The surface that this nanobody covered on its target, a bacterial AAA domain-containing protein, was largely hydrophobic: a strand at the start of the chain, the helices beside it and a few loop residues. All structures and binding effects described here were predictions from computer-built interfaces, and none was measured.

Target sequence: MVILIMGASHTGKTTLAQKLLEKYKYPYFSIDHLKMGLIRSGLAQLTPTDDEKLTEFLWPILREMIKTVIENDQNLIVEGCYIP

Starting nanobody: QVQLQESGGGLVQAGGSLRLSCAASGNISDFLLLGWYRQAPGKEREFVASINNFGTIKYADSVKGRFTISRDNAKNTVYLQMNSLKPEDTAVYYCAVSGILILGDPEEYEYWGQGTQVTVSS

A model of the two together, with the target as the first chain:
Amino acid sequence: MVILIMGASHTGKTTLAQKLLEKYKYPYFSIDHLKMGLIRSGLAQLTPTDDEKLTEFLWPILREMIKTVIENDQNLIVEGCYIP
Amino acid sequence: QVQLQESGGGLVQAGGSLRLSCAASGNISDFLLLGWYRQAPGKEREFVASINNFGTIKYADSVKGRFTISRDNAKNTVYLQMNSLKPEDTAVYYCAVSGILILGDPEEYEYWGQGTQVTVSS
Repeated sequence: MVILIMGASHTGKTTLAQKLLEKYKYPYFSIDHLKMGLIRSGLAQLTPTDDEKLTEFLWPILREMIKTVIENDQNLIVEGCYIP
Repeated sequence: QVQLQESGGGLVQAGGSLRLSCAASGNISDFLLLGWYRQAPGKEREFVASINNFGTIKYADSVKGRFTISRDNAKNTVYLQMNSLKPEDTAVYYCAVSGILILGDPEEYEYWGQGTQVTVSS
């Protein structure tokens, strides 16, 4: 099962987000960690504030990661921005 | 906190049409799931329609073919177009949004509007 958490609450501050995180305790993936990894490694030639370009760059990667988790019948919580 | 305000409700004759609007205090592009629910007097709140950021749209069986959910990110608004209205559609209609999407059957919402009354006379 994949749970997507997007919006202003990157830390899961909403009551619903906190309830789901406490209930399921799935592996947690921060999109910000992926972003910074790609920028700092030099694989993404973008600044951390180029949100529209970052969305176009990151979403295909995220989409295929999520598909793989689902295909493998695995569980994941994905949190952050850049979901179109 | 996100605040939601519904509008477009009112009194309408059976067979008529109404368009409900839901304005959000934040950007609706920040939400993964948008929906409409309704509650008639003495009944529990029931699902009407939902749309998510992947383009999946769901309707309750009782409204399929008559109601259409849509979104307009430029206007920061969620719509419910209601056609061929029936007296049994009489209810308070609520919009709801969530920045959380569970890929599967359960849809859960973080924020709810205040509701708008729809009354369909025979």

Numbering is sequential along each chain and follows no antibody scheme. In the starting model, the binder's CDR3 loop lay along the target strand, with G99, L101 and L103 making backbone hydrogen bonds to target M6, L4 and V2, respectively. Binder L32 in CDR1, and N53 and F54 in CDR2, added contacts nearby. Each step mutated the running best, which at first was this starting design.

## Step 1: L32V, L103I and E108D

Together, L32V, L103I and E108D rendered the binder far less potent in predicted binding. Binder L32 had rested against target L4, M6 and I83, binder L103 against target V2 and L4, and binder E108 against target L16. The variant could not be placed reliably. Shortening two side chains and moving the branch of another may have loosened the fit, but no single mutation could be blamed.

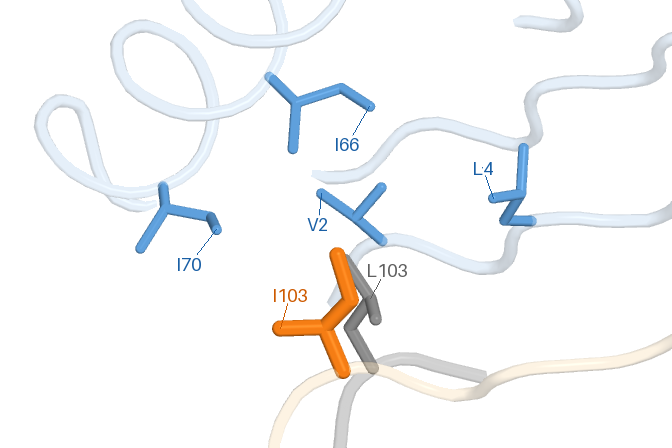
Binder L103I beside target V2, L4, I66 and I70, with the old side chain gray, the new one orange and target residues blue. The close-ups each come from a single predicted structure, whose polar contacts are dashed; the text counts only contacts that most of the models share.

## Step 2: E110D

Swapping in E110D left the nanobody a weaker predicted binder. Its glutamate had hydrogen-bonded to target T14 and touched both T14 and L16. Aspartate keeps the charge but is one carbon shorter, so reach may have mattered in this version of the loop, though there was no dependable model to check.

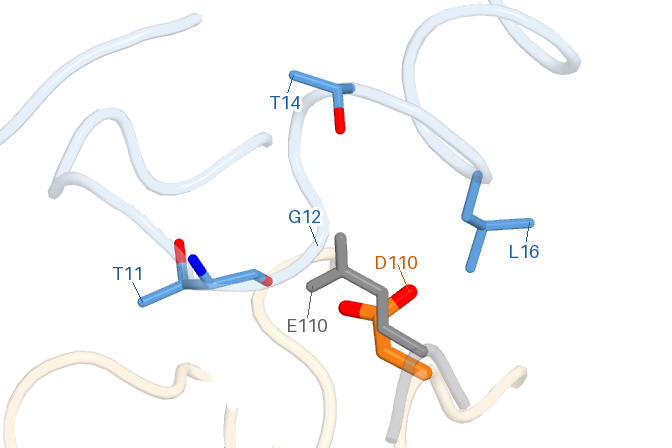
Binder E110D near target T11, G12, T14 and L16.

## Step 3: L101H

With L101H, predicted binding went sharply downward. Binder L101 had met target L4 through both its backbone and its side chain. The histidine's position was uncertain, but a flat, polar ring was probably a poor substitute in a contact between two leucines.

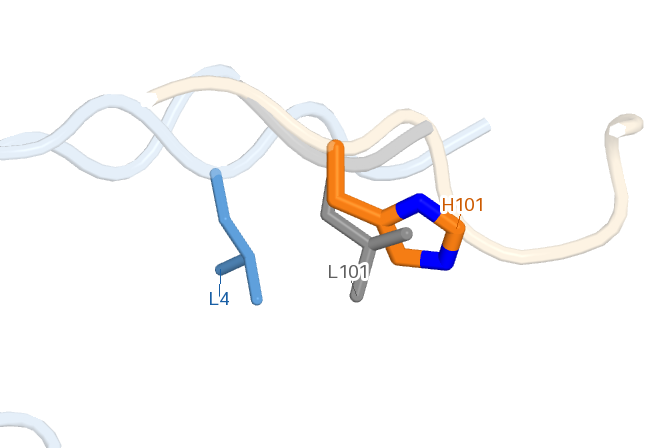
Binder L101H beside target L4.

## Step 4: L32R, I102M and E108T

The variant with L32R, I102M and E108T was predicted to bind far worse. Binder I102 had nestled among target M1, I3 and L20, and the other two positions had also touched hydrophobic side chains. No trustworthy arrangement emerged. Bringing a charged arginine to target L4, M6 and I83 was a plausible cost, although its effect was not isolated.

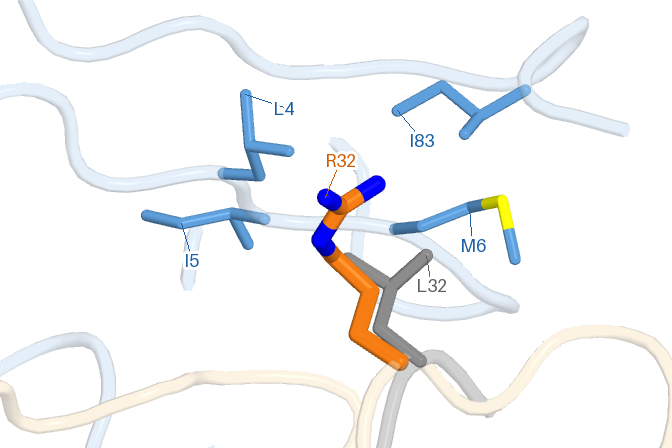
Binder L32R, overlaid on the earlier design's pose, with target L4, I5, M6 and I83.

## Step 5: L101I

L101I made the binder less potent, according to the prediction. Isoleucine matches leucine in size and greasiness but branches closer to the backbone. Its contacts were unresolved, yet the loss suggested that shape, as well as hydrophobicity, mattered opposite target L4.

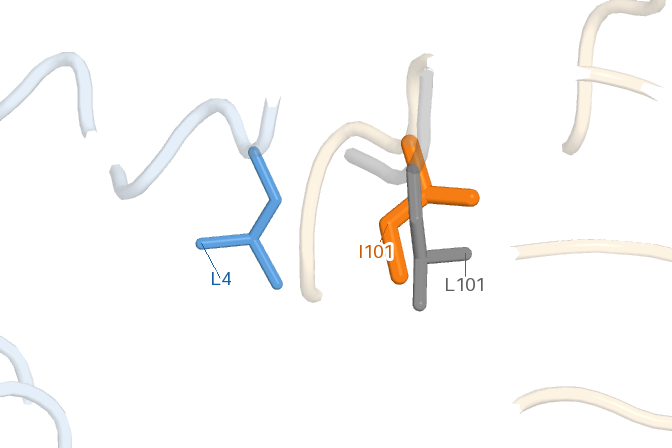
Binder L101I next to target L4.

## Step 6: G99R, I100V and E110T

Introducing G99R, I100V and E110T was predicted to leave a much weaker binder. Binder G99 had paired with the backbone of target M6, binder I100 had touched target I5, L16, A17 and L20, and binder E110 had bonded to target T14. The mutations added a bulky positive residue, trimmed a hydrophobic one and removed an acid. Without a settled structure, the cause remained open.

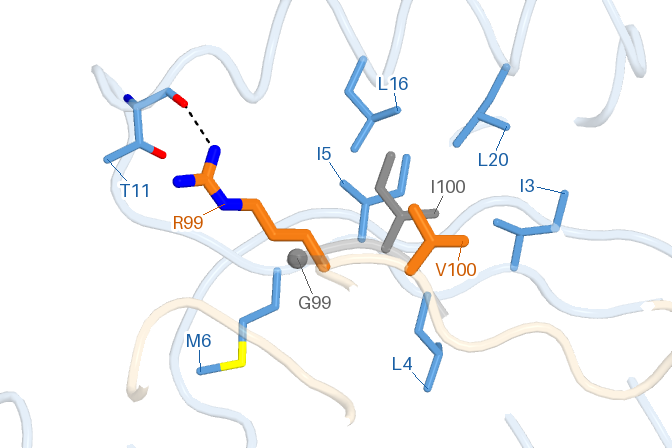
Binder I100V and G99R among target residues including I5, M6, L16 and L20.

## Step 7: L32F, N53T and L101I

For L32F, N53T and L101I, the direction of computed binding was steeply downward. Binder N53 had hydrogen-bonded to the backbone of target P84, and both binder leucines had leaned on target L4. The new contacts could not be established. L101I had already been unfavorable alone, and the larger drop suggested a further cost from one or both of its companions.

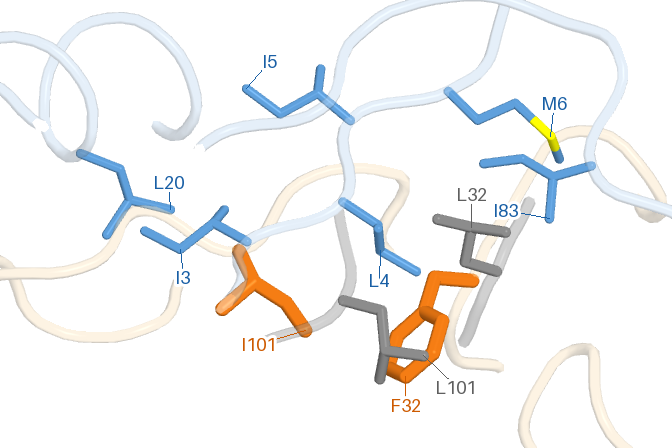
Binder L32F and L101I, superimposed on the earlier design's pose, near target L4, M6 and I83.

## Step 8: G99D, L103F and E110A

The G99D, L103F and E110A variant bound worse in the prediction, and how it sat on the target was unclear. Alanine could not supply a side-chain hydrogen bond to target T14, and phenylalanine may have fitted target V2 and L4 less well than leucine had. Aspartate also added a charge near target M6. The starting design remained the running best.

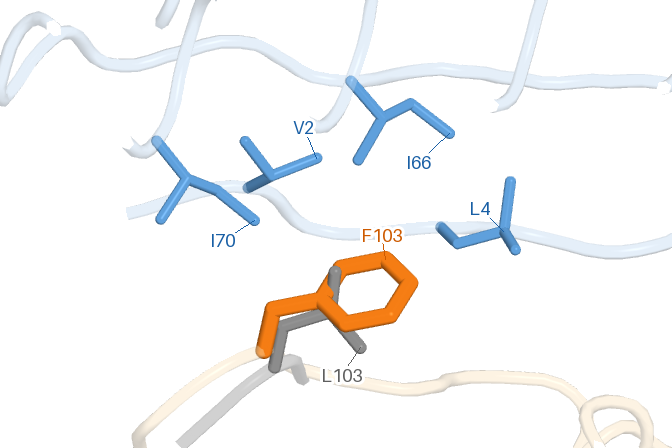
Binder L103F with target V2, L4, I66 and I70.

## Step 9: G99F, I100V and E110D

G99F, I100V and E110D rendered the binder more potent in predicted binding, and all three were carried forward into the new running best. Binder F99 kept the backbone bond to target M6 and added packing against that methionine, a good partner for an aromatic ring. Binder V100 still touched target I5, L16 and A17 but lost L20, while binder D110 kept the hydrogen bond to target T14 and the contacts with T14 and L16.

Since E110D alone had been unfavorable and valine gave up a contact, phenylalanine was a tempting explanation. The mutations arrived together, however, so the credit belonged to the set.

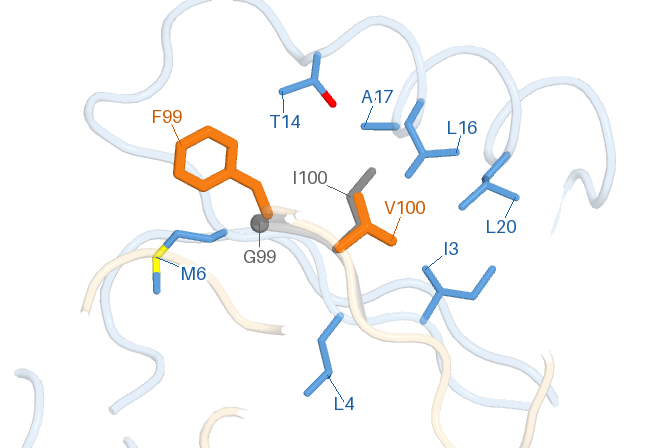
Binder I100V and G99F with target residues including M6, T14, L16, A17 and L20.

## Step 10: L32A

Swapping L32A into the new running best left a far weaker predicted binder, with no well-defined placement. Alanine's lone methyl group probably could not fill the space that leucine had occupied against target L4, M6 and I83.

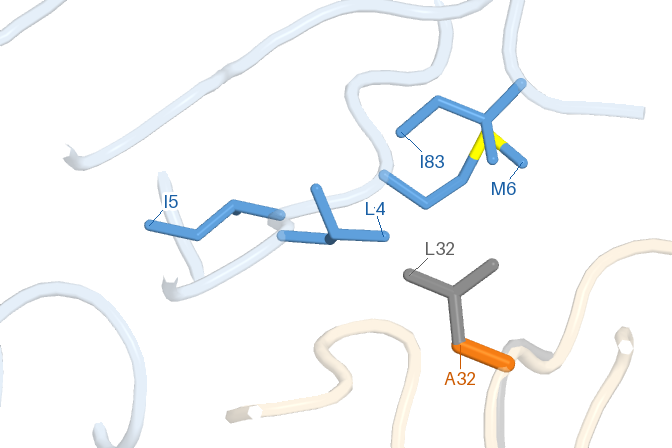
Binder L32A, laid onto the earlier design's pose, beside target L4, I5, M6 and I83.

## Step 11: L32I

L32I sent predicted binding downward. Isoleucine touched target L4, M6 and I83 just as leucine had, and binder F54 even gained a contact with target I83. The contacts therefore did not explain the loss, although the different branching may have fitted less comfortably.

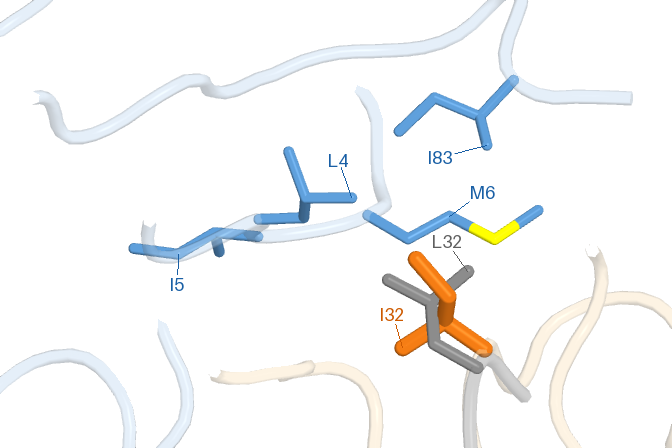
Binder L32I against target L4, I5, M6 and I83.

## Step 12: N53S

The N53S variant was predicted to bind about as well as the running best, and it was not adopted. The shorter serine lost the hydrogen bond to the backbone of target P84 and only grazed that residue, while binder F54 picked up target I83. Either the bond contributed little or the new contact made up for it.

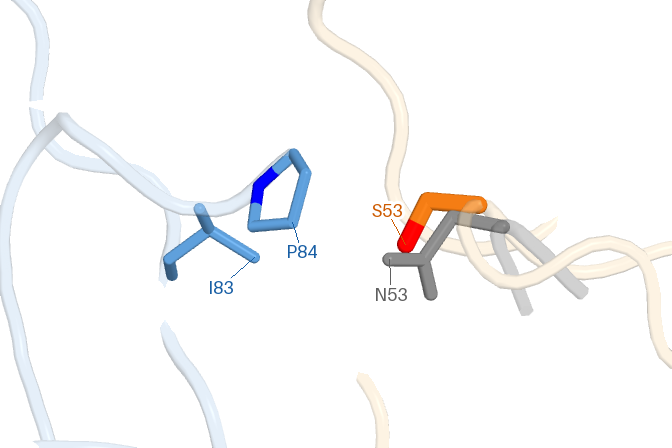
Binder N53S near target I83 and P84.

## Step 13: F99E

F99E lowered the binder's predicted potency. Glutamate preserved the backbone bond to target M6, but it lay against target T14 and no longer packed against the methionine. This single mutation supported the inference that the phenylalanine side chain offered something beyond backbone pairing, though the added charge may also have hurt.

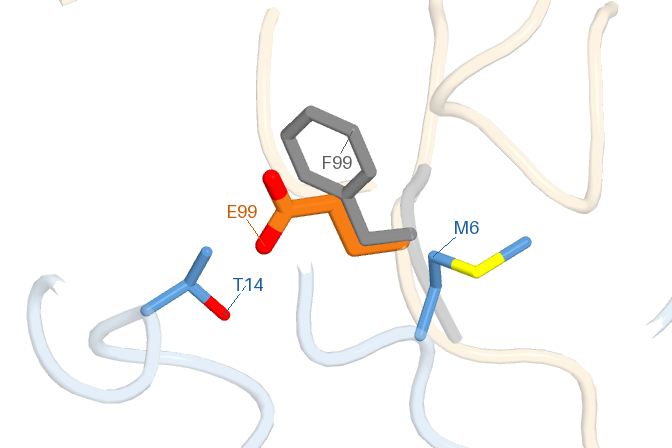
Binder F99E with target M6 and T14.

## Step 14: L101R

Putting in L101R was expected to leave a much weaker binder. Where leucine had paired with and pressed against target L4, arginine could not be positioned with any certainty. A long, charged side chain probably suited this hydrophobic spot poorly, in line with the earlier result for polar histidine.

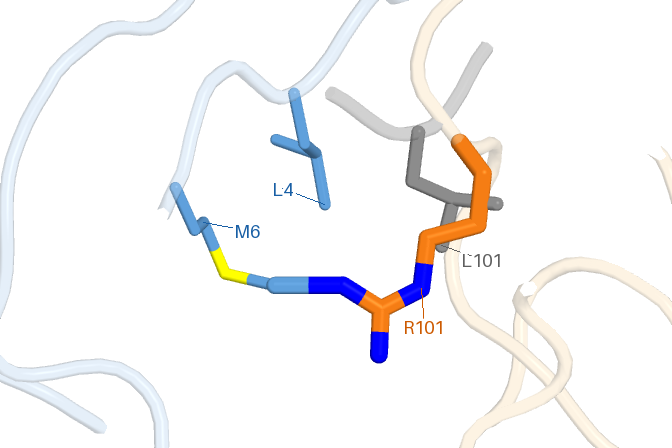
Binder L101R beside target L4 and M6.

## Step 15: S98G, F99L and L101Q

With S98G, F99L and L101Q, computed binding fell a long way. Binder S98 had only brushed target L16, whereas binder F99 and L101 had engaged target M6 and L4, respectively. The variant gave no reliable complex. Another polar replacement for L101 fitted the earlier pattern, but a more flexible backbone or the loss of the aromatic ring could also have contributed.

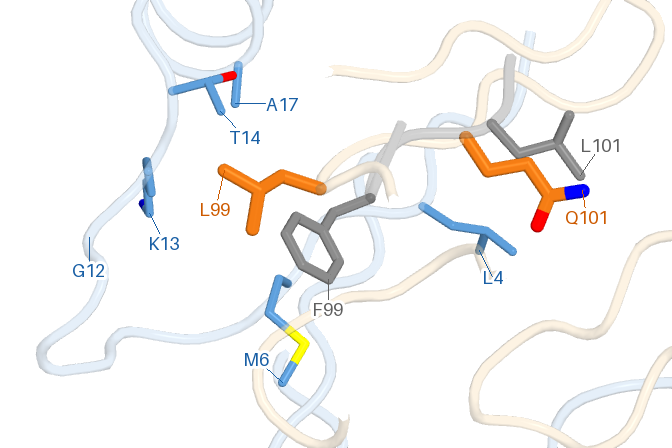
Binder F99L and L101Q near target residues including L4, M6 and T14.

## Step 16: P106R

The P106R variant was predicted to bind better and became the running best. Binder P106, in CDR3, had made no consistent contact with the target. Arginine reached a helix and hydrogen-bonded to target Y24, although it also came near the positive charge of target K23. The new bond may have outweighed that repulsion, and removing proline may also have eased the loop's shape.

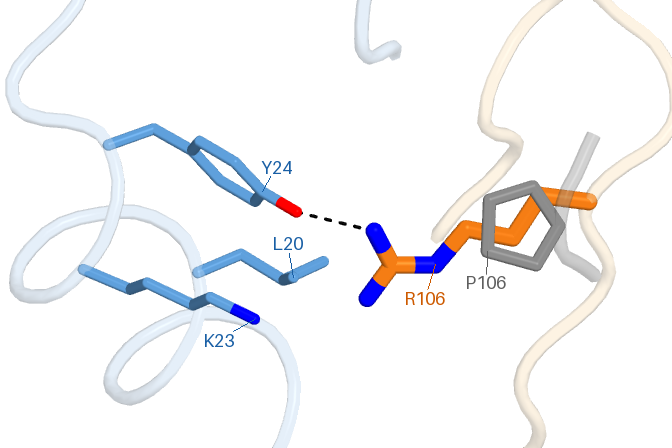
Binder P106R with target L20, K23 and Y24.

## The resulting design

The overall best design carried G99F, I100V, P106R and E110D. It was predicted to bind far better than the starting nanobody, and its interface was modelled with confidence.

Final sequence: QVQLQESGGGLVQAGGSLRLSCAASGNISDFLLLGWYRQAPGKEREFVASINNFGTIKYADSVKGRFTISRDNAKNTVYLQMNSLKPEDTAVYYCAVSFVLILGDREEYDYWGQGTQVTVSS

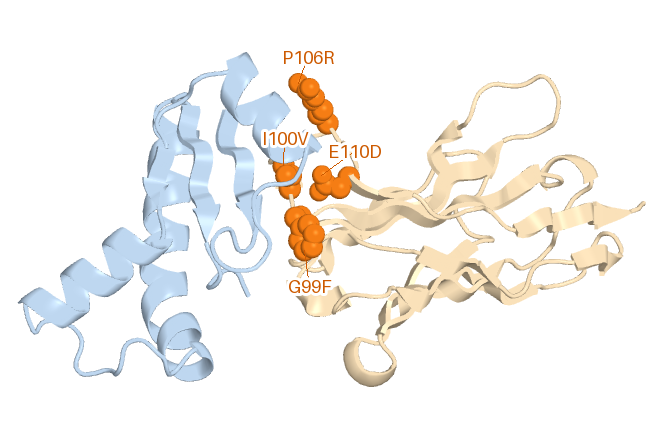
The whole final complex, with the target pale blue, the binder pale orange and the side chains that differ from the start as orange spheres.

## What this target wants from a binder

The predictions favored a CDR3 that paired its backbone with the target strand, joining binder positions 99, 101 and 103 to target M6, L4 and V2, and that covered the strand with hydrophobic side chains. Leucine was preferred at binder positions 101 and 32, even over isoleucine, and phenylalanine was preferred to glutamate at 99. Binder V100, I102 and L103 supplied further hydrophobic contact, as did F54 against target L4, W59 and I83, but none of these positions was tested alone.

Around that core, the predictions favored arginine at binder position 106, within reach of target Y24. An acidic residue at binder position 110 bonded to target T14, though aspartate was unfavorable alone and advanced only in combination. Binder position 53 accepted either asparagine or serine.

The changes to avoid, on these predictions, were polar or charged residues at binder position 101, glutamate at 99, a very small side chain at 32, and altered branching at 32 or 101.